Target, the excreted virulence factor EspC of Saccharomonospora viridis: MSTPFTVEPGLLHQGARQLDQAAATAEQASRKAREALGPSEAFGPSGEARSVADAWRRLVEARALEMGELSEESAVLASKVREAADSYQGSDEEADGAIGELGKDMDGRLSQDD

Starting minibinder: SLSFASAASYLRAKLPPDNSELERIKRRVDRLDAASSDDDDDDDGGFNAKAFRKAIAKFESSEDEARSKLLSLL

This is the structural model for those sequences.
């Protein structure tokens, strides 16, 4: 009775695609946050209106930066999850590649015979 | 699986936007609107609470959509 391991690499590939989608969504959110800023002069020229507009800008800029960071990190994590998925498929090929390390051993055999 | 679980945990730790600062800004807008009281919200030279609330609503809607998508992936 064997439990195929290949099902889990497919889940990792799907996870990587979802992390890429998360990166795209976070980038869009960063862009939309900046568009929500709009023209801050639309809020009024008074000192108190300017103070509230400043607090608003700071909040939106902080959220846009945070979303940009999430986007970048999600893309990096997608790449790492994809590498892990490839490593699991390479583990199947590494089981075959353990046979290929026997080819390194075969190289040593050639050395030994020659 | 270790890489994906670590990725999800890390992103979750970076995703705690609390809306308390936004609610505070909304209250400040309400206070300024009440203080200017009246007709000035249509005048371009005064405090424009209507434009401010519209910008806030757009931001909230956009952020809710993004947050919901990110949470559904994690």
């Amino acid at each position: 009775m064997s439990t195929p391991f290949t099902v889990e690499p497919g889940l990792l590939h799907q996870g990587a695609r979802q992390l890429d989608q998360a990166a795209a969504t976070a980038e869009q959110a960063s862009r939309k946050a900046r568009e929500a800023l709009g023209p801050s002069e639309a809020f009024g020229p008074s000192g108190e209106a300017r103070s509230v507009a400043d607090a608003w800008r700071r909040l939106v800029e902080a959220r846009a930066l945070e979303m940009g960071e999430l986007s970048e990190e999600s893309a990096v994590l997608a790449s790492k999850v994809r590498e892990a998925a490839d490593s699991y498929q390479g583990s199947d090929e590494e089981a075959d590649g353990a046979i290929g390390e026997l080819g390194k051993d075969m190289d040593g055999r050639l050395s030994q015979d020659d | 699986s270790l890489s994906f679980a670590s990725a999800a945990s890390y992103l979750r730790a970076k995703l705690p936007p609390d809306n308390s600062e936004l609610e505070r800004i909304k209250r400040r807008v309400d206070r300024l609107d009440a203080a200017s009281s009246d007709d000035d919200d249509d005048d371009d030279g005064g405090f424009n609470a209507k434009a401010f609330r519209k910008a806030i609503a757009k931001f909230e809607s956009s952020e809710d959509e993004a947050r919901s998508k990110l949470l559904s992936l994690l």

The binder's three helices lie against a largely helical surface of the target, including Phe43, Trp56, Arg63 and Leu77. All structures and changes in binding are computed predictions, unconfirmed by measurement. Each mutant is compared with the parent, the best binder so far.

Problem. Binder Arg28 hydrogen-bonds to target Ser51 and rests on Val52, while binder Glu21 and Ala51 only graze the target. What does E21L+R28M+A51W do?

Solution. Predicted affinity is lower. Leu21 gains target Leu59, and Trp51 gains target Gly38, Pro39 and Ala42. Met28 keeps target Val52 but loses the hydrogen bond, which may outweigh the added packing.

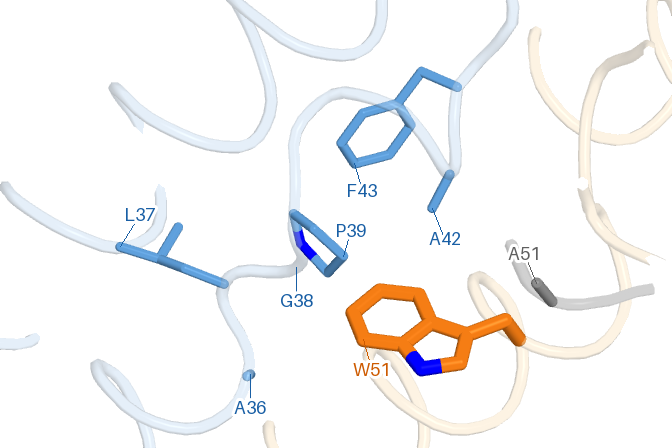
A51W beside target Gly38, Pro39 and Ala42, with the old side chain gray, the new one orange and the target blue. Each close-up shows one of several predicted models, with close polar atoms joined by dashes; the discussion ignores those that don't recur across predictions.

Problem. In the third helix, binder Ala55 contacts target Phe43, and binder Ala66 contacts target Thr25. How does A55I+A66G fare?

Solution. It is expected to be a much stronger binder and becomes the parent. Ile55 reaches target Trp56, Gly66 hardly meets target Thr25, and binder Leu70 now packs there. The helix may seat better, though neither replacement is tested alone.

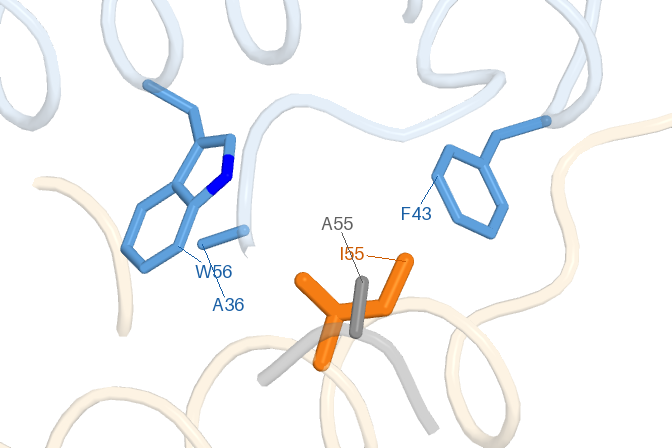
A55I with target Ala36, Phe43 and Trp56.

Problem. Binder Ile55 and Ile56 both lean on target Trp56, and binder Ala51 has no stable contact. What follows from A51F+I55L+I56V?

Solution. Predicted affinity is about unchanged, so the parent stays. Phe51 and Leu55 both reach target Phe43, and Leu55 and Val56 keep target Trp56. Packing lost elsewhere, notably on target Val52, may cancel the gains.

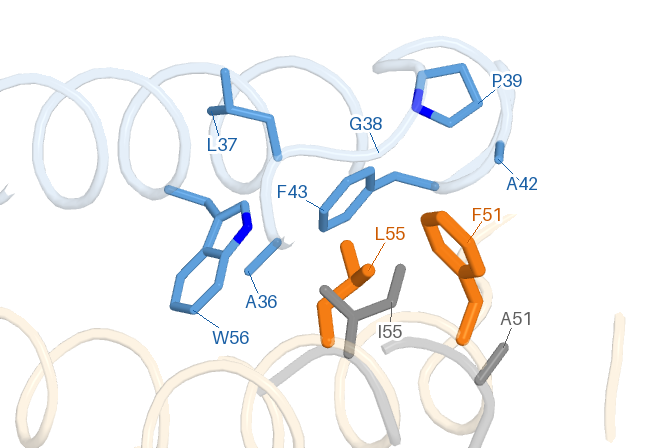
I55L and A51F with target Ala36, Ala42, Phe43 and Trp56.

Problem. Binder Leu22 sits against target Trp56 and Leu59, while the terminal Leu74 brushes target Leu19 and Ala22. What is the effect of L22F+L74A?

Solution. The predicted effect is strongly negative. Phe22 trades target Trp56 for Arg63, Ala74 makes no lasting contact, and binder Leu70 leaves target Ala22 and Thr25. The ring may fit poorly where leucine did, though trimming the terminus could also contribute.

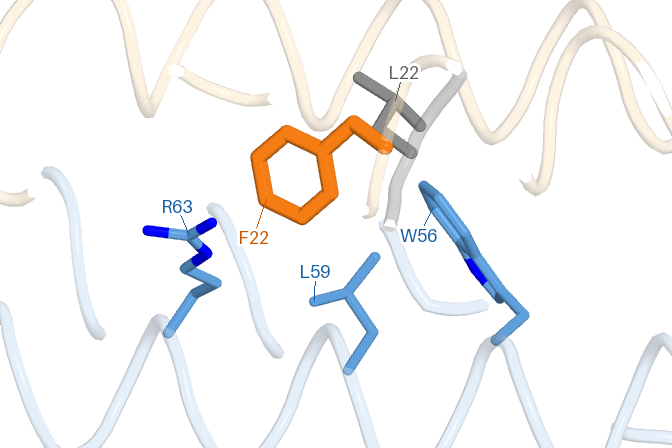
L22F with target Trp56, Leu59 and Arg63.

Problem. Binder Leu2 covers target Leu77, Lys80 and Val81, and binder Leu11 covers target Leu70, Glu73, Ser74 and Leu77. What happens with L2F+L11D?

Solution. The pair is expected to reduce affinity sharply. The binder shifts, Phe2 moves to target Leu12, and Asp11 loses contact. A carboxylate probably suits neither the target's leucines nor its like-charged Glu73.

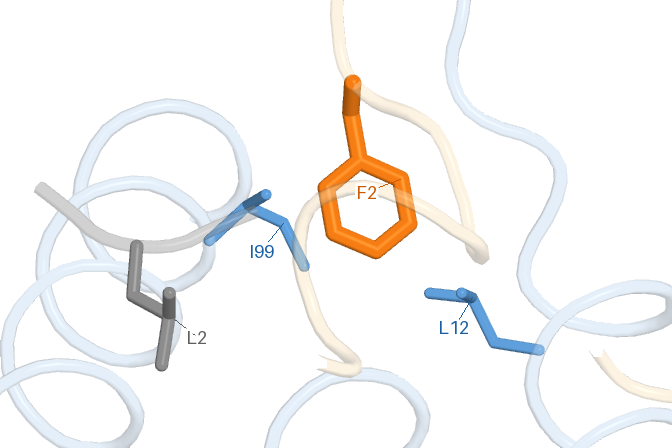
L2F with target Leu12 and Ile99, the old binder laid onto the new pose.

Problem. Binder Ile25 packs against target Ala55, Trp56 and Leu59. Binder Arg28 bonds to target Glu48 and Ser51, and binder Ser3 skims target Val81. How does S3I+I25V+R28I compare?

Solution. This mutant is expected to be a weaker binder. Ile3 finds target Leu12, but the shorter Val25 scarcely reaches its partners, and Ile28 keeps only target Val52. Lost packing and polar bonds are both plausible causes.

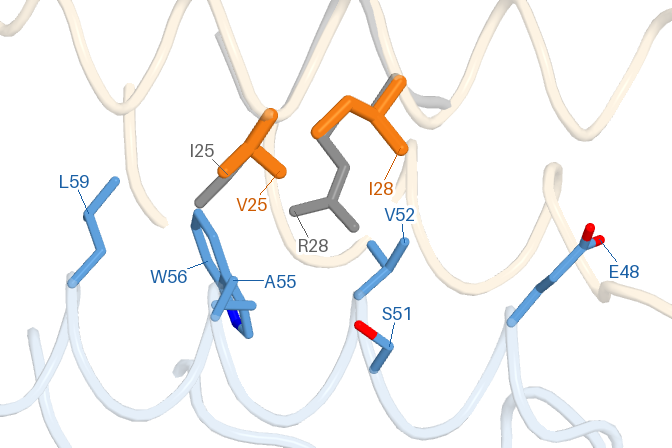
I25V and R28I with target Glu48, Ser51, Val52, Trp56 and Leu59.

Problem. Binder Lys14 forms a salt bridge with target Glu73, binder Phe59 nestles among target Ala33, Ala36, Trp56, Val60 and Arg63, and binder Leu74 touches only lightly. What does K14L+F59Y+L74R do?

Solution. Predicted affinity is far lower, and the pose moves. Leu14 and Arg74 have no stable partner, and Tyr59 loses target Val60. The broken salt bridge and a hydroxyl in a mostly nonpolar pocket are likely costs, although Leu74 is again replaced too.

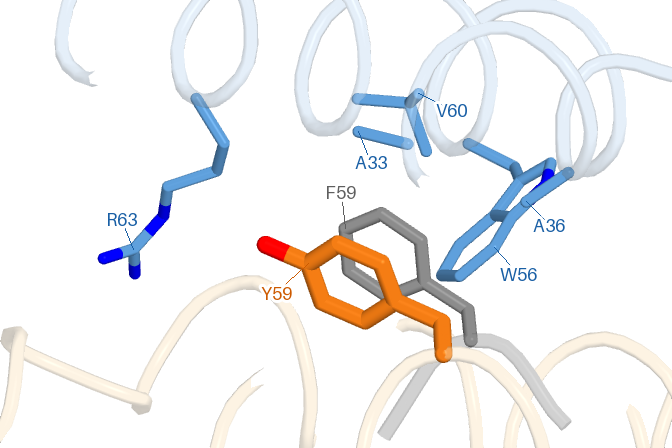
F59Y with target Ala33, Ala36, Trp56, Val60 and Arg63.

Problem. Binder Ile25 and Phe59 both touch target Trp56. Binder Leu73 contacts target Gln21 and Ala22, with a backbone hydrogen bond to Gln18. What about I25M+F59L+L73G?

Solution. The predicted effect is negative. Met25 loses target Leu59, binder Leu59 misses target Val60 and Arg63, and Gly73 only grazes target Gln18. Thinner packing at all three sites probably explains it.

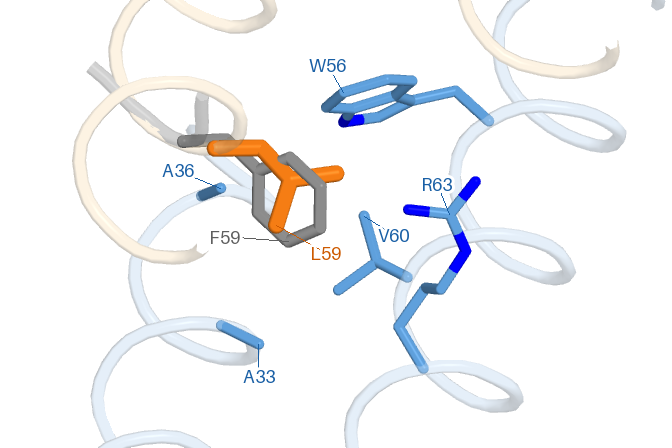
F59L with target Ala33, Ala36, Trp56, Val60 and Arg63.

Problem. Binder Phe52 rests on target Val52 and Trp56, binder Ile55 rests on target Trp56, and the binder's loop residue Asp44 has no steady partner. How does D44V+F52M+I55H fare?

Solution. The set is expected to enhance affinity and is carried forward as the parent. Met52 adds target Phe43 and Ala53, perhaps because a flexible chain follows the surface better. His55 hydrogen-bonds to the backbone of target Ala36 and packs against Leu37, Gly38 and Phe43. Val44 stays free, and no single replacement can be credited.

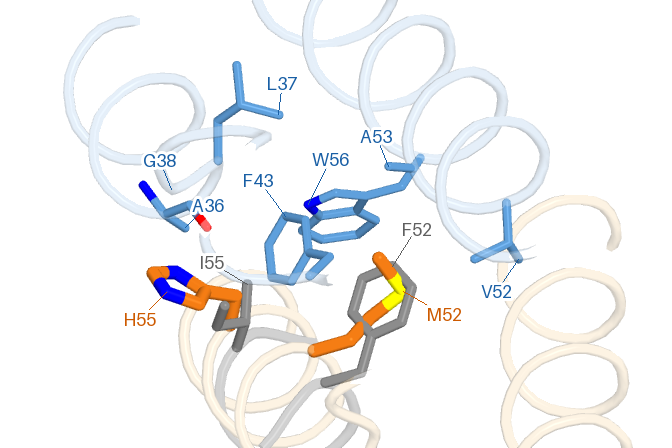
I55H and F52M with target Ala36, Phe43, Val52, Ala53 and Trp56.

Problem. Binder Glu63 makes a salt bridge with target Arg63, while binder Asp18 has no lasting contact. What follows from D18P+E63D?

Solution. Predicted affinity holds about level, and the parent is kept. Asp63 preserves the salt bridge and Pro18 brushes the same arginine, so a shorter acid seems to suffice.

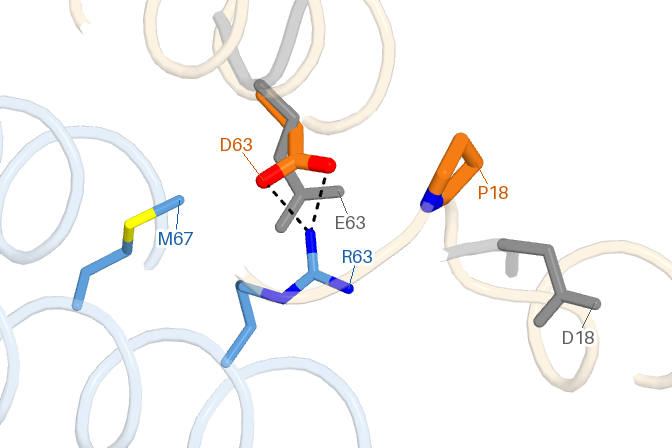
E63D and D18P with target Arg63 and Met67.

Problem. Binder Gly45, in a loop, lightly touches target Ser46. With Asp18 and Glu63 as in the parent above, what does D18P+G45A+E63D do?

Solution. The predicted effect is again roughly neutral. The salt bridge survives and Ala45 merely skims target Pro45, so the added methyl group appears to matter little.

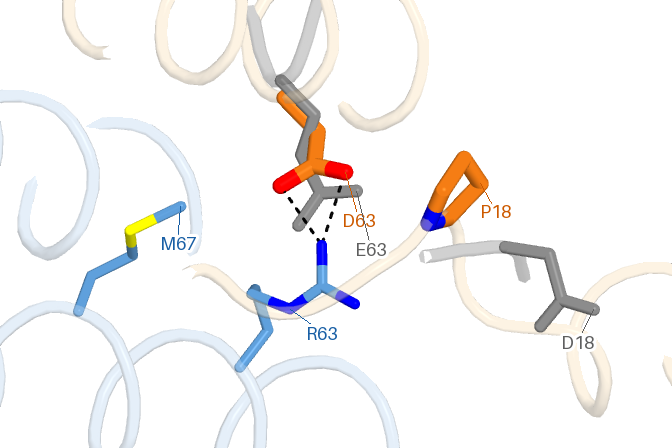
E63D and D18P beside target Arg63 and Met67.

Problem. Binder Leu32 packs against target Glu48 and Val52, binder His55 bonds to target Ala36, and binder Val44 is free. How does L32A+V44D+H55A compare?

Solution. It is expected to reduce affinity. Ala32 no longer reaches target Val52. Ala55 touches target Phe43 and Trp56 but lacks the hydrogen bond, and Asp44 has no partner. Either truncation could be responsible.

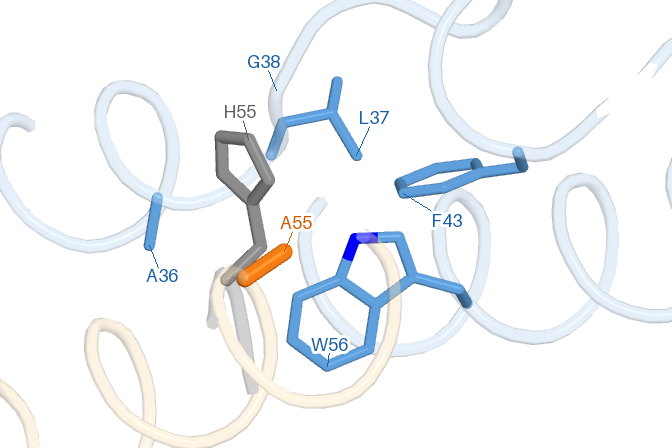
H55A with target Ala36, Leu37, Gly38, Phe43 and Trp56.

Problem. Binder Leu70 lies on target Ala22, Thr25 and Ala26, and binder Gly45 grazes target Ser46. What is the effect of G45A+L70I?

Solution. Little change in affinity is predicted, and the parent stands. Ala45 remains marginal and Ile70 loses steady contact. That patch may be dispensable, or new contacts around binder Asp43 and Val44 may compensate.

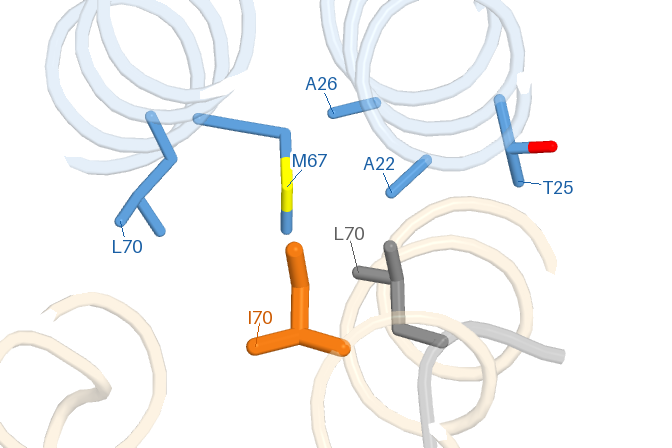
L70I with target Ala22, Thr25 and Ala26.

Problem. The parent still has His55 on target Ala36, Leu70 near target Thr25, and Val44 free. What happens with V44D+H55A+L70I?

Solution. Predicted affinity is about the same. Ala55 meets target Phe43 and Trp56, Ile70 turns to target Leu70, and Asp44 stays free. Since V44D+H55A is tolerated here, L32A is the likelier cause of the earlier drop, and the histidine's hydrogen bond looks optional.

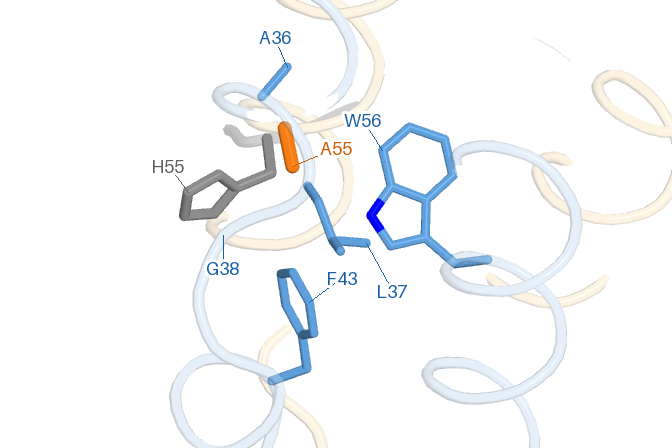
H55A beside target Ala36, Phe43 and Trp56.

Problem. Binder Ile56 contacts target Trp56, binder Glu63 pairs with target Arg63, and binder Leu73 sits by target Gln18, Gln21 and Ala22. How does I56A+E63N+L73F fare?

Solution. A weaker binder is expected. Ala56 and Phe73 keep the same partners, but neutral Asn63 loses the salt bridge. Because the similarly sized aspartate is tolerated, the missing charge is a likely cause, though the smaller Ala56 may contribute.

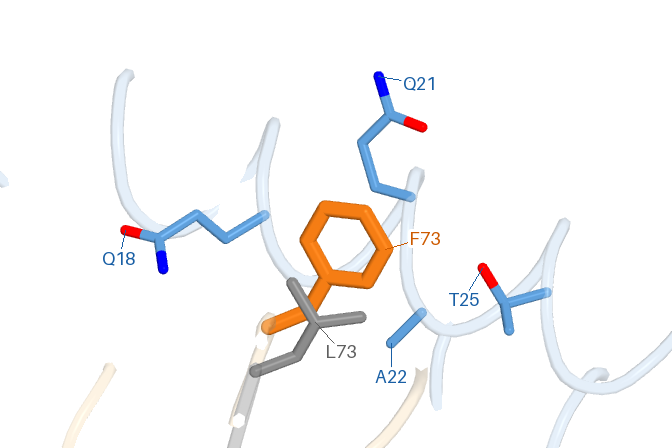
L73F with target Gln18, Gln21, Ala22 and Thr25.

Problem. Binder Glu63 pairs with target Arg63, and binder Leu70 covers target Ala22, Thr25 and Ala26. What does E63D+L70I do?

Solution. The predicted effect is close to neutral. Asp63 holds the salt bridge. Ile70 only brushes target Ala22, while binder Lys69 gains contacts nearby that may make up the difference.

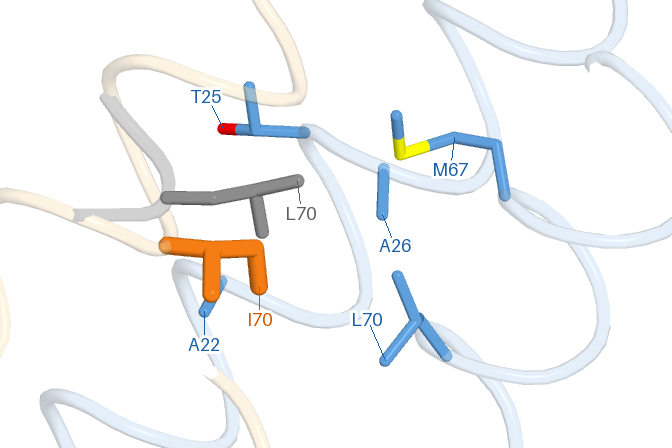
L70I beside target Ala22, Thr25 and Ala26.

Problem. Binder Asn19 hydrogen-bonds to target Arg63, binder Leu32 touches target Glu48 and Val52, and binder Val44 is free. What follows from N19R+L32I+V44G?

Solution. Predicted affinity barely moves. Ile32 retains both partners, as alanine does not, and Gly44 has none. Arg19 loses the hydrogen bond, but the backbone of binder Asp18 supplies another, which may compensate.

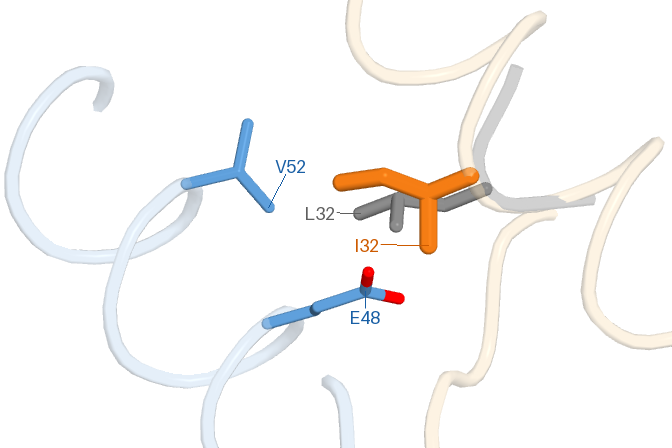
L32I with target Glu48 and Val52.

Problem. Binder Asp39 lies in a loop without stable contact, and binder Leu70 rests on target Ala22, Thr25 and Ala26. How does D39G+L70I compare?

Solution. It is expected to bind about as well as the parent, which is retained. Gly39 stays free and Ile70 moves to target Leu70, again suggesting that the original packing is replaceable.

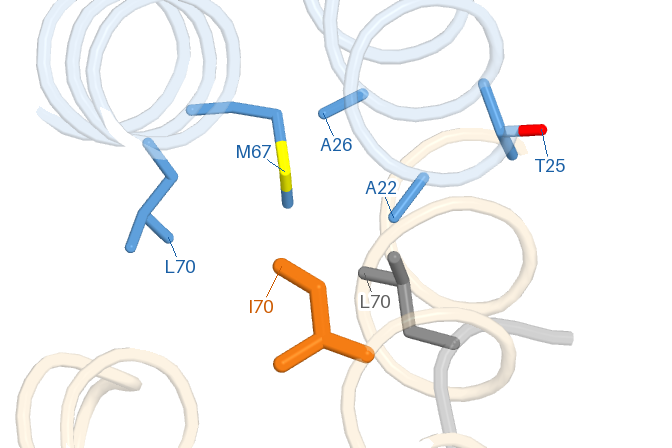
L70I with target Ala22, Thr25, Ala26 and Leu70.

The best design carries D44V+F52M+A55H+A66G and is predicted to bind much more strongly than the start: SLSFASAASYLRAKLPPDNSELERIKRRVDRLDAASSDDDDDDVGGFNAKAMRKHIAKFESSEDEGRSKLLSLL

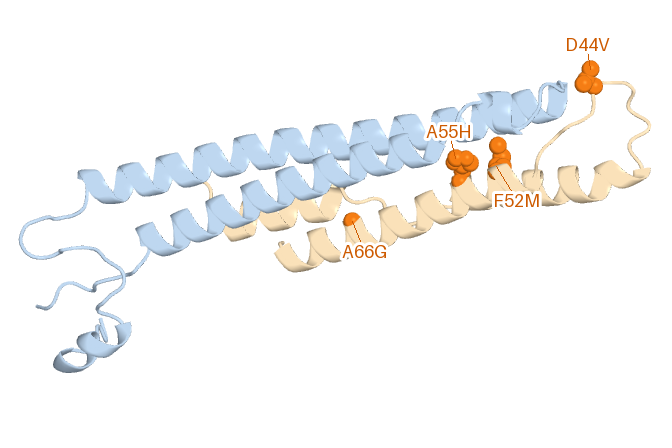
The final complex, target pale blue and binder pale orange, with side chains that differ from the start as orange spheres.

Although every mutant combines replacements, the predictions favor a broad nonpolar grip around target Trp56, supplied by binder Leu22, Ile25, Met52 and Phe59. They also favor leucine at binder positions 2 and 11 by target Leu77, and leucine or isoleucine at 32 against target Val52. The preferred polar pairings are binder Lys14 with target Glu73, binder Arg28 with target Ser51, and an acid at binder 63 with target Arg63. Glycine at binder 66 appears in both gains' designs, while binder positions 39, 44, 45, 55 and 70 allow some variation. The predictions argue against putting an acid at 11, removing those polar partners, shrinking 25 or 32, and replacing Leu22, Phe59 or possibly Leu74.